The target is the bacterial regulatory protein RecX: MKDKFKNPIPELVPDEVYIRLKEQNIIDEKAVRDYLIRKKFRELRSQKISAGDAIDYIREEYPYLQFDTIRKIVYQINKSNFS

The starting nanobody, numbered sequentially along its chain: QVQLVESGGGLVQAGGSLRLSCAASGYLSGNYVMGWFRQAPGKEREGVAAMISSTGLTLYADSVKGRFTISRDKGKNTVYLQMDSLKPEDTATYYCAALVFSRNKPLEEHWGQGTQVTVSS

Backbone model:
């Protein structure tokens, strides 16, 4: 029960909405992960922690991601499309 | 009250592109998820792409990642689906939908009537 379901983005959508999106196969786990990484980076930066230290802190929770991978996520460097 | 109107469907050759639009003709208040779903004949409806209103976070089905892009015009309550590198298996009726939620009200669902996308080989 306790680890069977967990809405990782309760601040964005309620559990009912998250479940429905998951049932429709539209939950993109990478996009959710990247959102959480960007959120944490913004929180750390607002505490005046340097970008490098913030990325290193995030790597403690995501040890399988390289520093540069997290850097690209938080600066959206792979987002090359026009706005 | 809220009406969703899709446009932009049609017939296209494999490898081609289409851009779908979905305009909300009513007022969407609060937080919502707006996006695209599709259903091919004899298959269950499946999600394609969605956008969460509060942050603009985009979500994609694995089958369309890298080929489809959802975007919005926030000022006009319009979402778009740019579909590139289209394949015959993308052939379906595409529906726009909005899931509107707030703390004090039940979930509201709004659906468009659908637009046909046909991808020929």
């Amino acid at each position: 029960m306790k680890d069977k379901f967990k809405n990782p983005i309760p601040e964005l959508v309620p559990d009912e909405v998250y479940i429905r999106l998951k049932e429709q196969n539209i939950i993109d786990e990478k996009a959710v992960r990247d959102y959480l990484i960007r959120k944490k980076f913004r929180e750390l930066r607002s505490q005046k922690i340097s970008a490098g230290d913030a990325i290193d802190y995030i790597r403690e929770e995501y040890p399988y991601l390289q520093f540069d991978t997290i850097r690209k996520i938080v600066y959206q460097i792979n987002k090359s499309n026009f706005s | 009250q809220v009406q969703l109107v899709e446009s932009g469907g049609g017939l296209v050759q494999a490898g081609g592109s289409l851009r779908l639009s979905c305009a909300a003709s009513g007022y969407l208040s609060g937080n919502y998820v707006m996006g695209w779903f599709r259903q091919a004949p004899g298959k269950e409806r499946e999600g394609v792409a969605a956008m969460i209103s509060s942050t603009g976070l985009t979500l994609y089905a694995d089958s369309v990642k890298g080929r489809f892009t959802i975007s919005r015009d926030k000022g006009k309550n319009t979402v778009y689906l740019q579909m590139d590198s289209l394949k015959p298996e993308d052939t379906a009726t595409y529906y726009c939908a909005a899931l509107v939620f707030s703390r004090n009200k039940p979930l509201e669902e709004h659906w468009g009537q659908g637009t046909q996308v046909t991808v020929s080989s």

All structures and changes in binding described here were computed, not measured.

## Variant 1: Gly56→Trp

Gly56→Trp, in the binder's CDR2, left predicted affinity essentially unchanged. Neither glycine nor the much larger indole made a consistent contact with RecX, and the starting design remained the current lead.

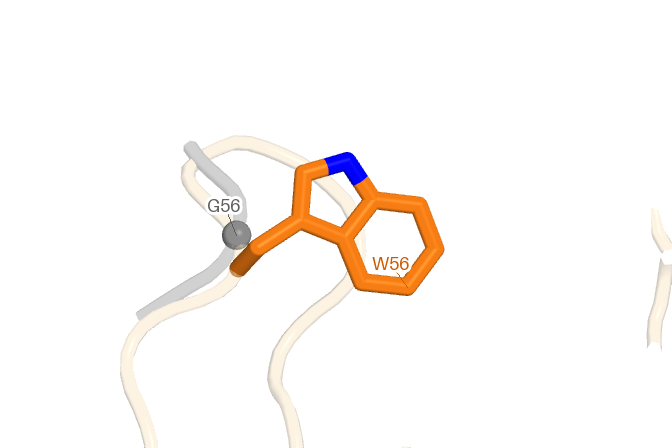
Gly56→Trp, with no target residue near enough to draw; close-ups show the old side chain gray, the new one orange and target residues blue. Only one of the repeated predictions is pictured each time, with dashes for its possible hydrogen bonds; some don't hold up in repeat predictions, and the text doesn't count them.

## Variant 2: Leu99→Val

Predicted affinity fell sharply with Leu99→Val in CDR3. Leucine had only grazed target Val17, Arg20 and Leu21, whereas valine lay against target Leu12. That change of partners suggests the shorter, branched side chain altered how the binder sat.

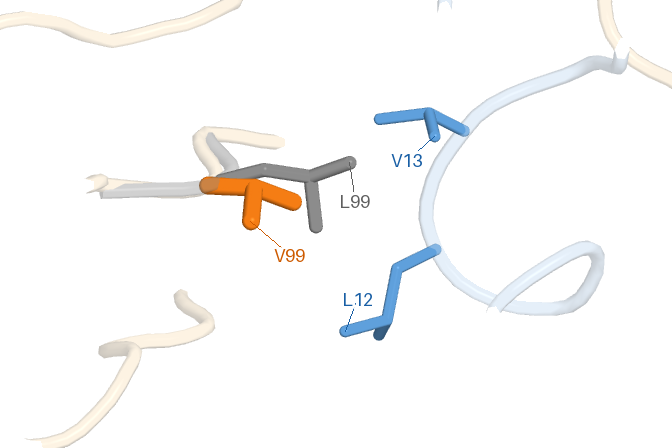
Leu99→Val near target Leu12 and Val13, with the old binder laid onto the new pose.

## Variant 3: Leu59→Phe

Leu59→Phe in CDR2 came out about level in the prediction and was not kept. Leucine had rested on target Asp28; the ring also reached Ile27, Ala31 and Val32, while binder Ala50 met target Ile26. The wider footprint alone brought no clear advantage.

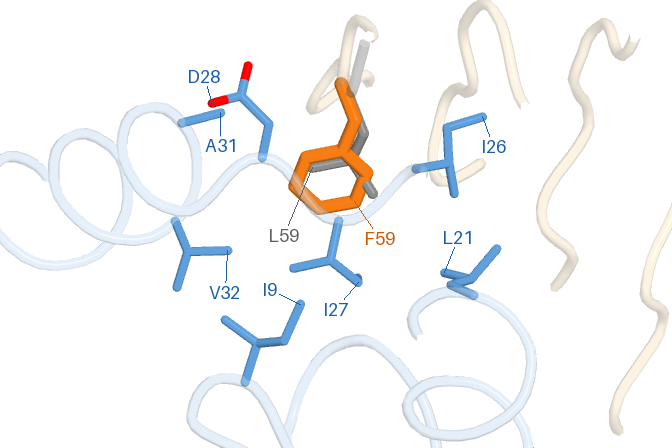
Leu59→Phe among target Ile26, Ile27, Asp28, Ala31 and Val32.

## Variant 4: Gly56→Trp + Leu59→Phe

Together, Gly56→Trp + Leu59→Phe outperformed the starting design in silico and became the current lead. Phe59 covered a largely nonpolar target patch formed by Ile26, Ile27, Asp28, Ala31 and Val32. Binder Tyr60 gained a backbone hydrogen bond to target Asp28, while binder Lys65 stopped packing against that aspartate but kept its salt bridge. Trp56 still had no steady partner, so the contacts do not explain why it took both replacements.

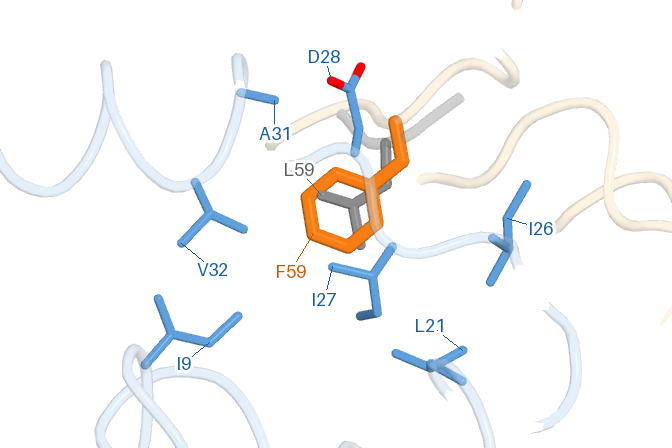
Leu59→Phe in the double variant, beside target Ile26, Ile27, Asp28, Ala31 and Val32.

## Variant 5: Phe59→His

Phe59→His was predicted to destabilize the complex severely. The binder could no longer be placed reliably, leaving no new contacts to read. Histidine keeps a flat ring but is smaller and more polar, probably a poor match for the patch around target Ile27 and Val32.

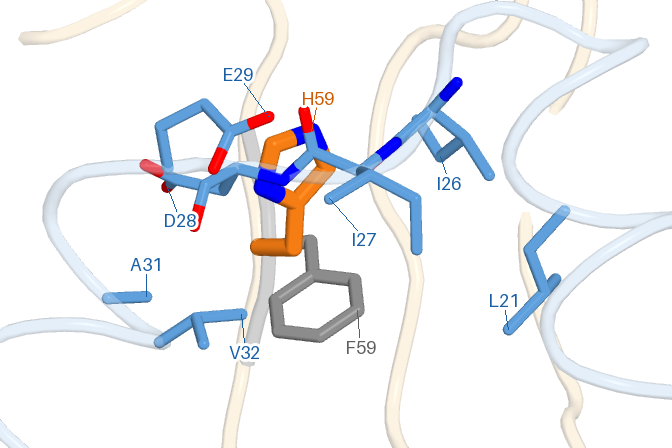
Phe59→His laid onto the earlier pose, near target Ile26, Ile27, Asp28, Ala31 and Val32.

## Variant 6: Val33→Met

Val33→Met in CDR1 underperformed the current lead in silico. Both side chains contacted target Leu21, so the extra length found no new partner. Methionine's flexibility may have cost more to order without offering anything in return.

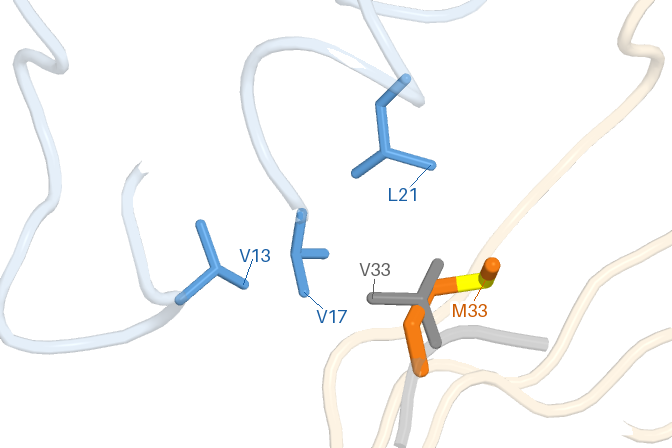
Val33→Met near target Val13, Val17 and Leu21.

## Variant 7: Leu57→Val + Phe59→Leu

The CDR2 pair Leu57→Val + Phe59→Leu came out far behind in the prediction. Leu57 had lain against target Ala31 and Tyr35, but valine only brushed Tyr35, and Leu59 retained just the Ile26 and Ile27 end of the target patch. Target Asp28 lost its bonds to binder Tyr60 and Lys65 and acquired a like-charged neighbor, binder Asp62. Shrinking both side chains apparently disturbed the surrounding polar contacts too.

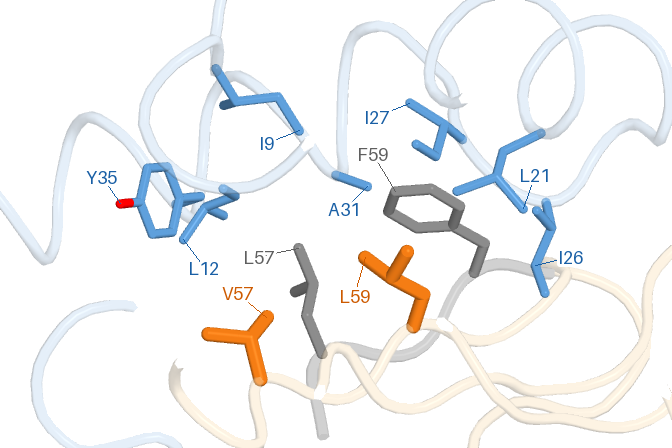
Leu57→Val + Phe59→Leu with target Ile26, Ile27, Ala31 and Tyr35.

## Variant 8: Ala50→Lys + Phe59→Ile

Ala50→Lys + Phe59→Ile, both in CDR2, was expected to hurt badly, and no dependable pose emerged. Ala50 had sat at the edge of target Ile26, where a long, charged side chain may be hard to accommodate. Losing the ring at position 59 could equally be responsible.

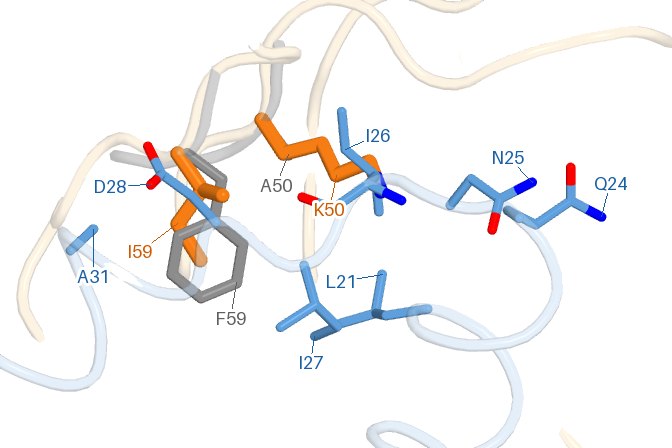
Ala50→Lys + Phe59→Ile laid onto the earlier pose, near target Leu21, Ile26, Ile27 and Asp28.

## Variant 9: Ala50→Asp + Phe59→Ser

With Ala50→Asp + Phe59→Ser, predicted affinity again fell steeply, and the binder's position was uncertain. In the old pose, these replacements would put a carboxylate near target Ile26 and leave only a small hydroxyl-bearing side chain over the nonpolar patch. Either could be costly.

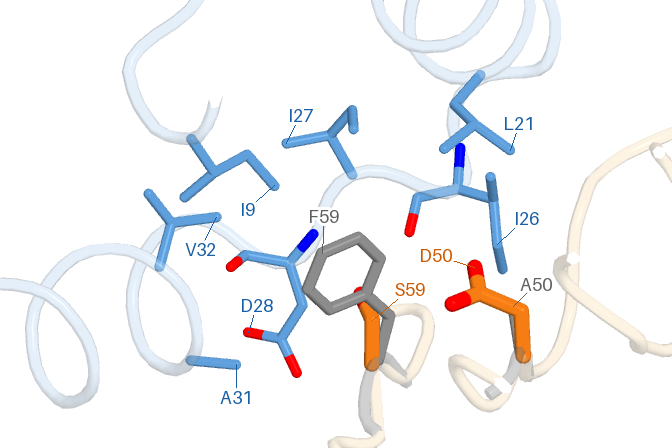
Ala50→Asp + Phe59→Ser laid onto the earlier pose, near target Ile26, Ile27, Ala31 and Val32.

## Variant 10: Phe59→Leu + Phe101→Asp

Phe59→Leu + Phe101→Asp greatly underperformed in silico and gave no trustworthy arrangement of the complex. In CDR3, Phe101 had covered a second nonpolar target surface, comprising Val13, Pro14 and Val17. Aspartate seems ill suited there, but its effect cannot be separated from that of Leu59.

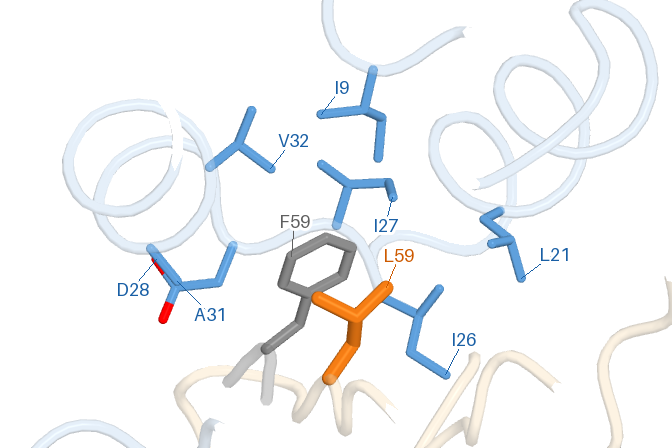
The Phe59→Leu replacement near target Ile26, Ile27, Asp28, Ala31 and Val32.

## Variant 11: Ile52→Lys + Phe59→Tyr

Ile52→Lys + Phe59→Tyr was predicted to destabilize the complex strongly, with the docking left unresolved. Ile52 in CDR2 had contacted target Leu12 and Val13, unpromising partners for a charge. Tyrosine preserved the ring but added a hydroxyl; whether it would be tolerated alone remained open.

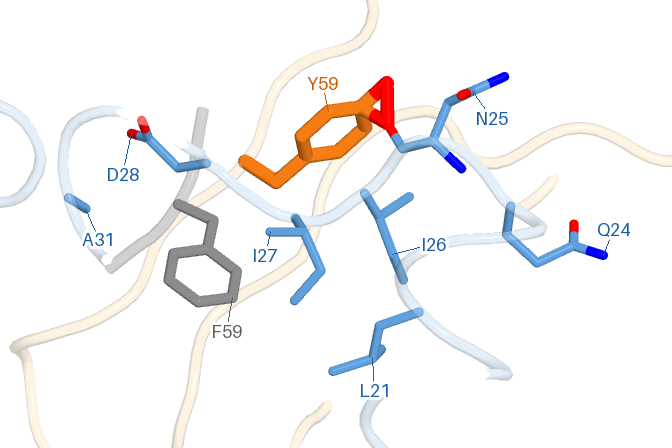
The Phe59→Tyr replacement near target Leu21, Ile26, Ile27, Asp28 and Ala31.

## Variant 12: Glu109→Trp

Glu109→Trp in CDR3 made little difference to predicted affinity and was not carried forward. A salt bridge to target Arg20 gave way to packing against target Leu21 and Gln24. Binder Leu107 added a backbone hydrogen bond to Arg20, and binder Ala50 and Leu57 met target Ile26 and Leu12, respectively. These gains may have roughly offset the lost ion pair.

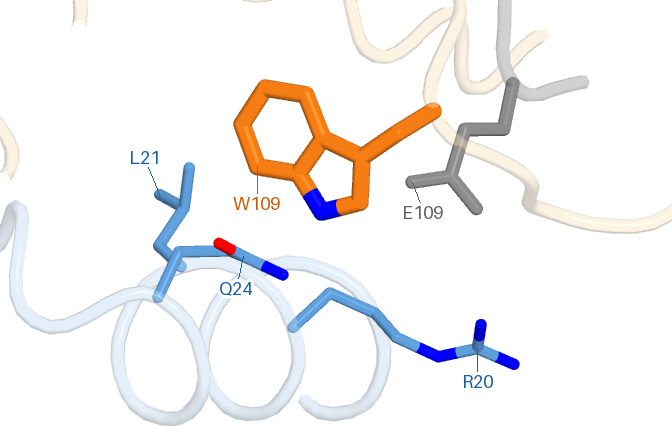
Glu109→Trp beside target Arg20, Leu21 and Gln24.

## Variant 13: Leu99→Arg + Phe101→Ala

The prediction put the CDR3 pair Leu99→Arg + Phe101→Ala far behind, without a credible pose. In the current lead, Leu99 rested on target Arg20, so arginine would bring like charges together. Alanine would meanwhile uncover target Val13, Pro14 and Val17, and both effects may have contributed.

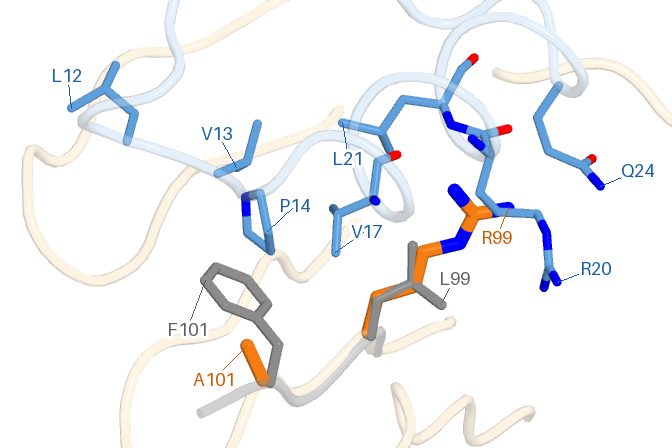
Leu99→Arg + Phe101→Ala laid onto the earlier pose, near target Val13, Pro14, Val17 and Arg20.

## Variant 14: Ser53→Asp

Predicted affinity rose with Ser53→Asp in CDR2, making this the current lead. Serine had no steady partner, while aspartate leaned on target Leu12. Nearby, binder Trp56 now engaged target Tyr35 and Arg42, and binder Leu57 reached target Ile9. In exchange, binder Val33, Ile52 and Thr55 lost contact with target Leu21, Val13 and Leu12, respectively. A carboxylate has little to offer leucine, so the benefit more likely came from a resettling of CDR2.

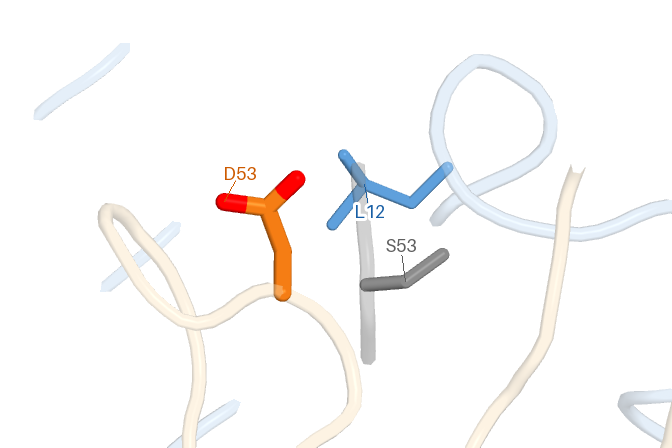
Ser53→Asp beside target Leu12, with the old binder laid onto the new pose.

## Variant 15: Phe59→Leu

On its own, the reversion Phe59→Leu was expected to hurt greatly. Leucine merely skimmed the target patch from Ile27 to Val32 that the ring had covered. The binder also lost the Tyr60 hydrogen bond and the contacts of Asp53 and Leu57 with target Leu12 and Ile9. Gains elsewhere, including a backbone bond from binder Gly47 to target Gln24, did not compensate. Although neutral when first introduced, the ring now seemed to anchor the loop.

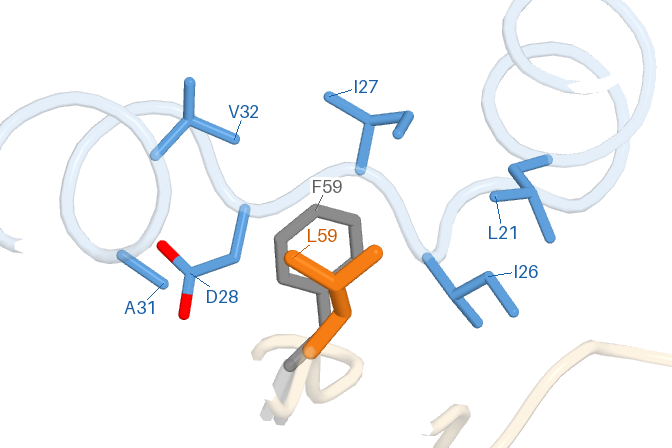
Phe59→Leu among target Leu21, Ile26, Ile27, Asp28, Ala31 and Val32.

## Variant 16: Leu57→Ile

Leu57→Ile caused a large fall in predicted affinity. Leucine had fitted among target Ile9, Leu12, Ala31 and Tyr35, whereas isoleucine kept only Tyr35. Binder Phe37, Asp53 and Trp56 also lost their respective contacts with target Ile26, Leu12 and Tyr35. Since the isomers are similarly hydrophobic, shape is the likely cause: isoleucine branches next to the backbone, as did the valine in variant 7.

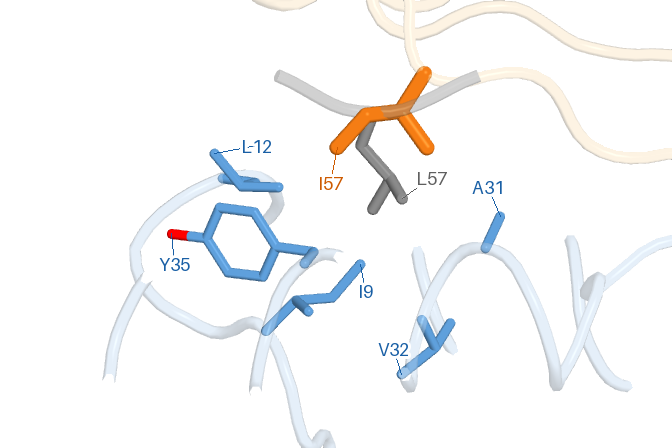
Leu57→Ile among target Ile9, Leu12, Ala31, Val32 and Tyr35.

## Variant 17: Phe101→Leu

Phe101→Leu roughly tied with the current lead in silico and was not retained. Leucine held on to target Pro14 but not Val13 or Val17. Binder Leu107 left target Glu16, while framework Thr69 met target Asn81. A smaller hydrophobe apparently sufficed here, unlike at position 59.

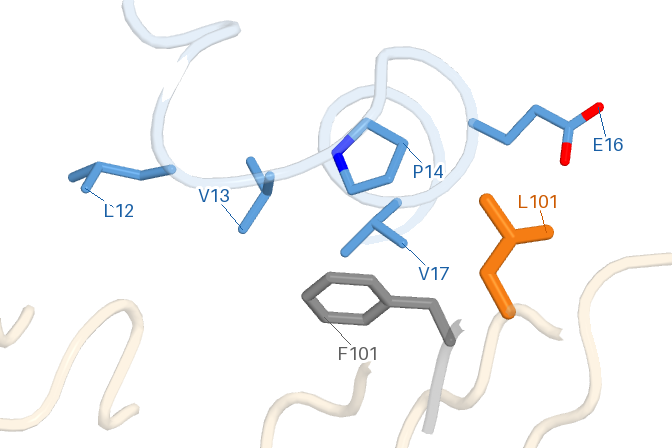
Phe101→Leu near target Val13, Pro14, Glu16 and Val17.

## Variant 18: Thr58→Leu

Thr58→Leu in CDR2 was predicted to stabilize the complex and joined the current lead. Threonine had made only glancing contact with target Asp28 and Ala31. Leucine instead lay against Ser80 and Asn81 near the target's C-terminus, and binder Ala50 settled against target Ile26. Even polar residues offer surface to pack against, and leucine's longer reach probably extended the interface.

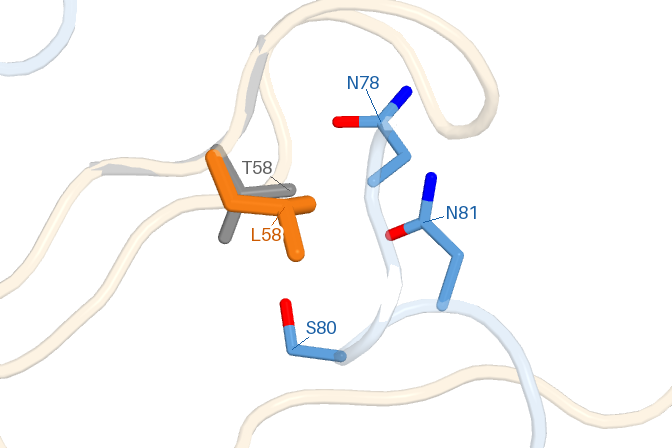
Thr58→Leu beside target Asn78, Ser80 and Asn81.

## Variant 19: Leu57→Glu

Leu57→Glu came out far behind in the prediction. The binder adopted a different pose, with glutamate forming a salt bridge to target Arg20 and a hydrogen bond to target Gln24. The nonpolar pocket that had held leucine presumably could not accept a charge, and new polar bonds elsewhere did not make up for leaving it.

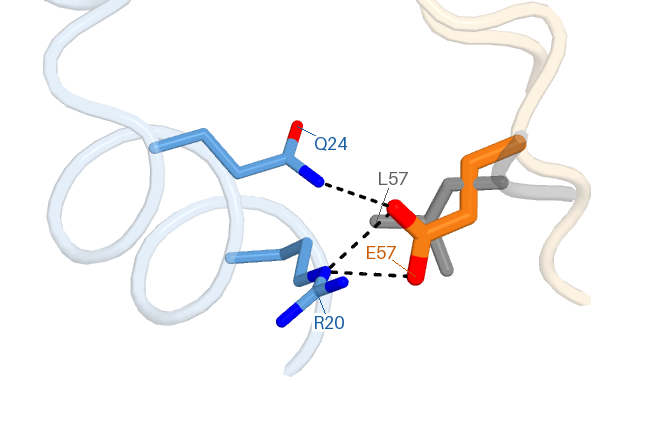
Leu57→Glu near target Arg20 and Gln24, with the old binder laid onto the new pose.

## The resulting design

The best design was variant 18, carrying Ser53→Asp + Gly56→Trp + Thr58→Leu + Leu59→Phe. It far outperformed the starting nanobody in silico, and its interface was modelled with confidence.

Its sequence: QVQLVESGGGLVQAGGSLRLSCAASGYLSGNYVMGWFRQAPGKEREGVAAMIDSTWLLFYADSVKGRFTISRDKGKNTVYLQMDSLKPEDTATYYCAALVFSRNKPLEEHWGQGTQVTVSS

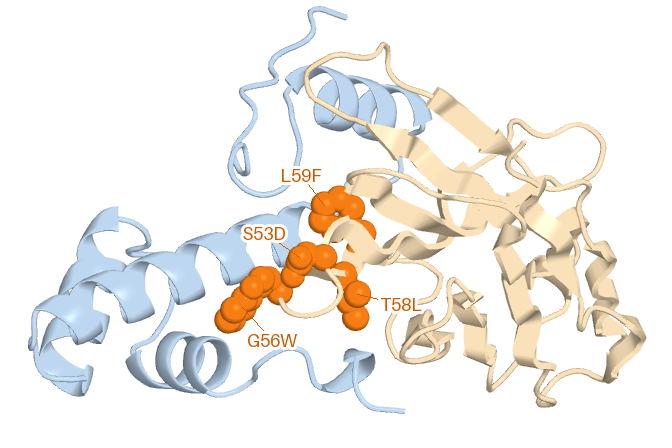
The final complex, with RecX pale blue, the binder pale orange and side chains that differ from the start as orange spheres.

The predictions favored an interface built around the binder's CDR2. They called for phenylalanine at position 59, over target Ile27, Asp28, Ala31 and Val32, and leucine at 57, among target Ile9, Leu12, Ala31 and Tyr35. Binder Leu58 extended the footprint to target Ser80 and Asn81, and with Asp53 present, binder Trp56 reached target Tyr35 and Arg42. Framework Tyr60 and Lys65 supplied polar partners for target Asp28.

Outside CDR2, the binder fared better in the predictions with leucine than valine at 99, and with valine than methionine at 33. There was more latitude at 101, which accepted phenylalanine or leucine, and at 109, which accepted glutamate or tryptophan.

The predictions argued against leucine or histidine at binder position 59, and against a β-branched or acidic side chain at 57. Charges at 50, 52, 99 and 101 appeared only in poorly performing pairs, so they remained suspect without being individually implicated. Above all, the modelled RecX surface favored hydrophobic side chains closely matched in shape at 57 and 59.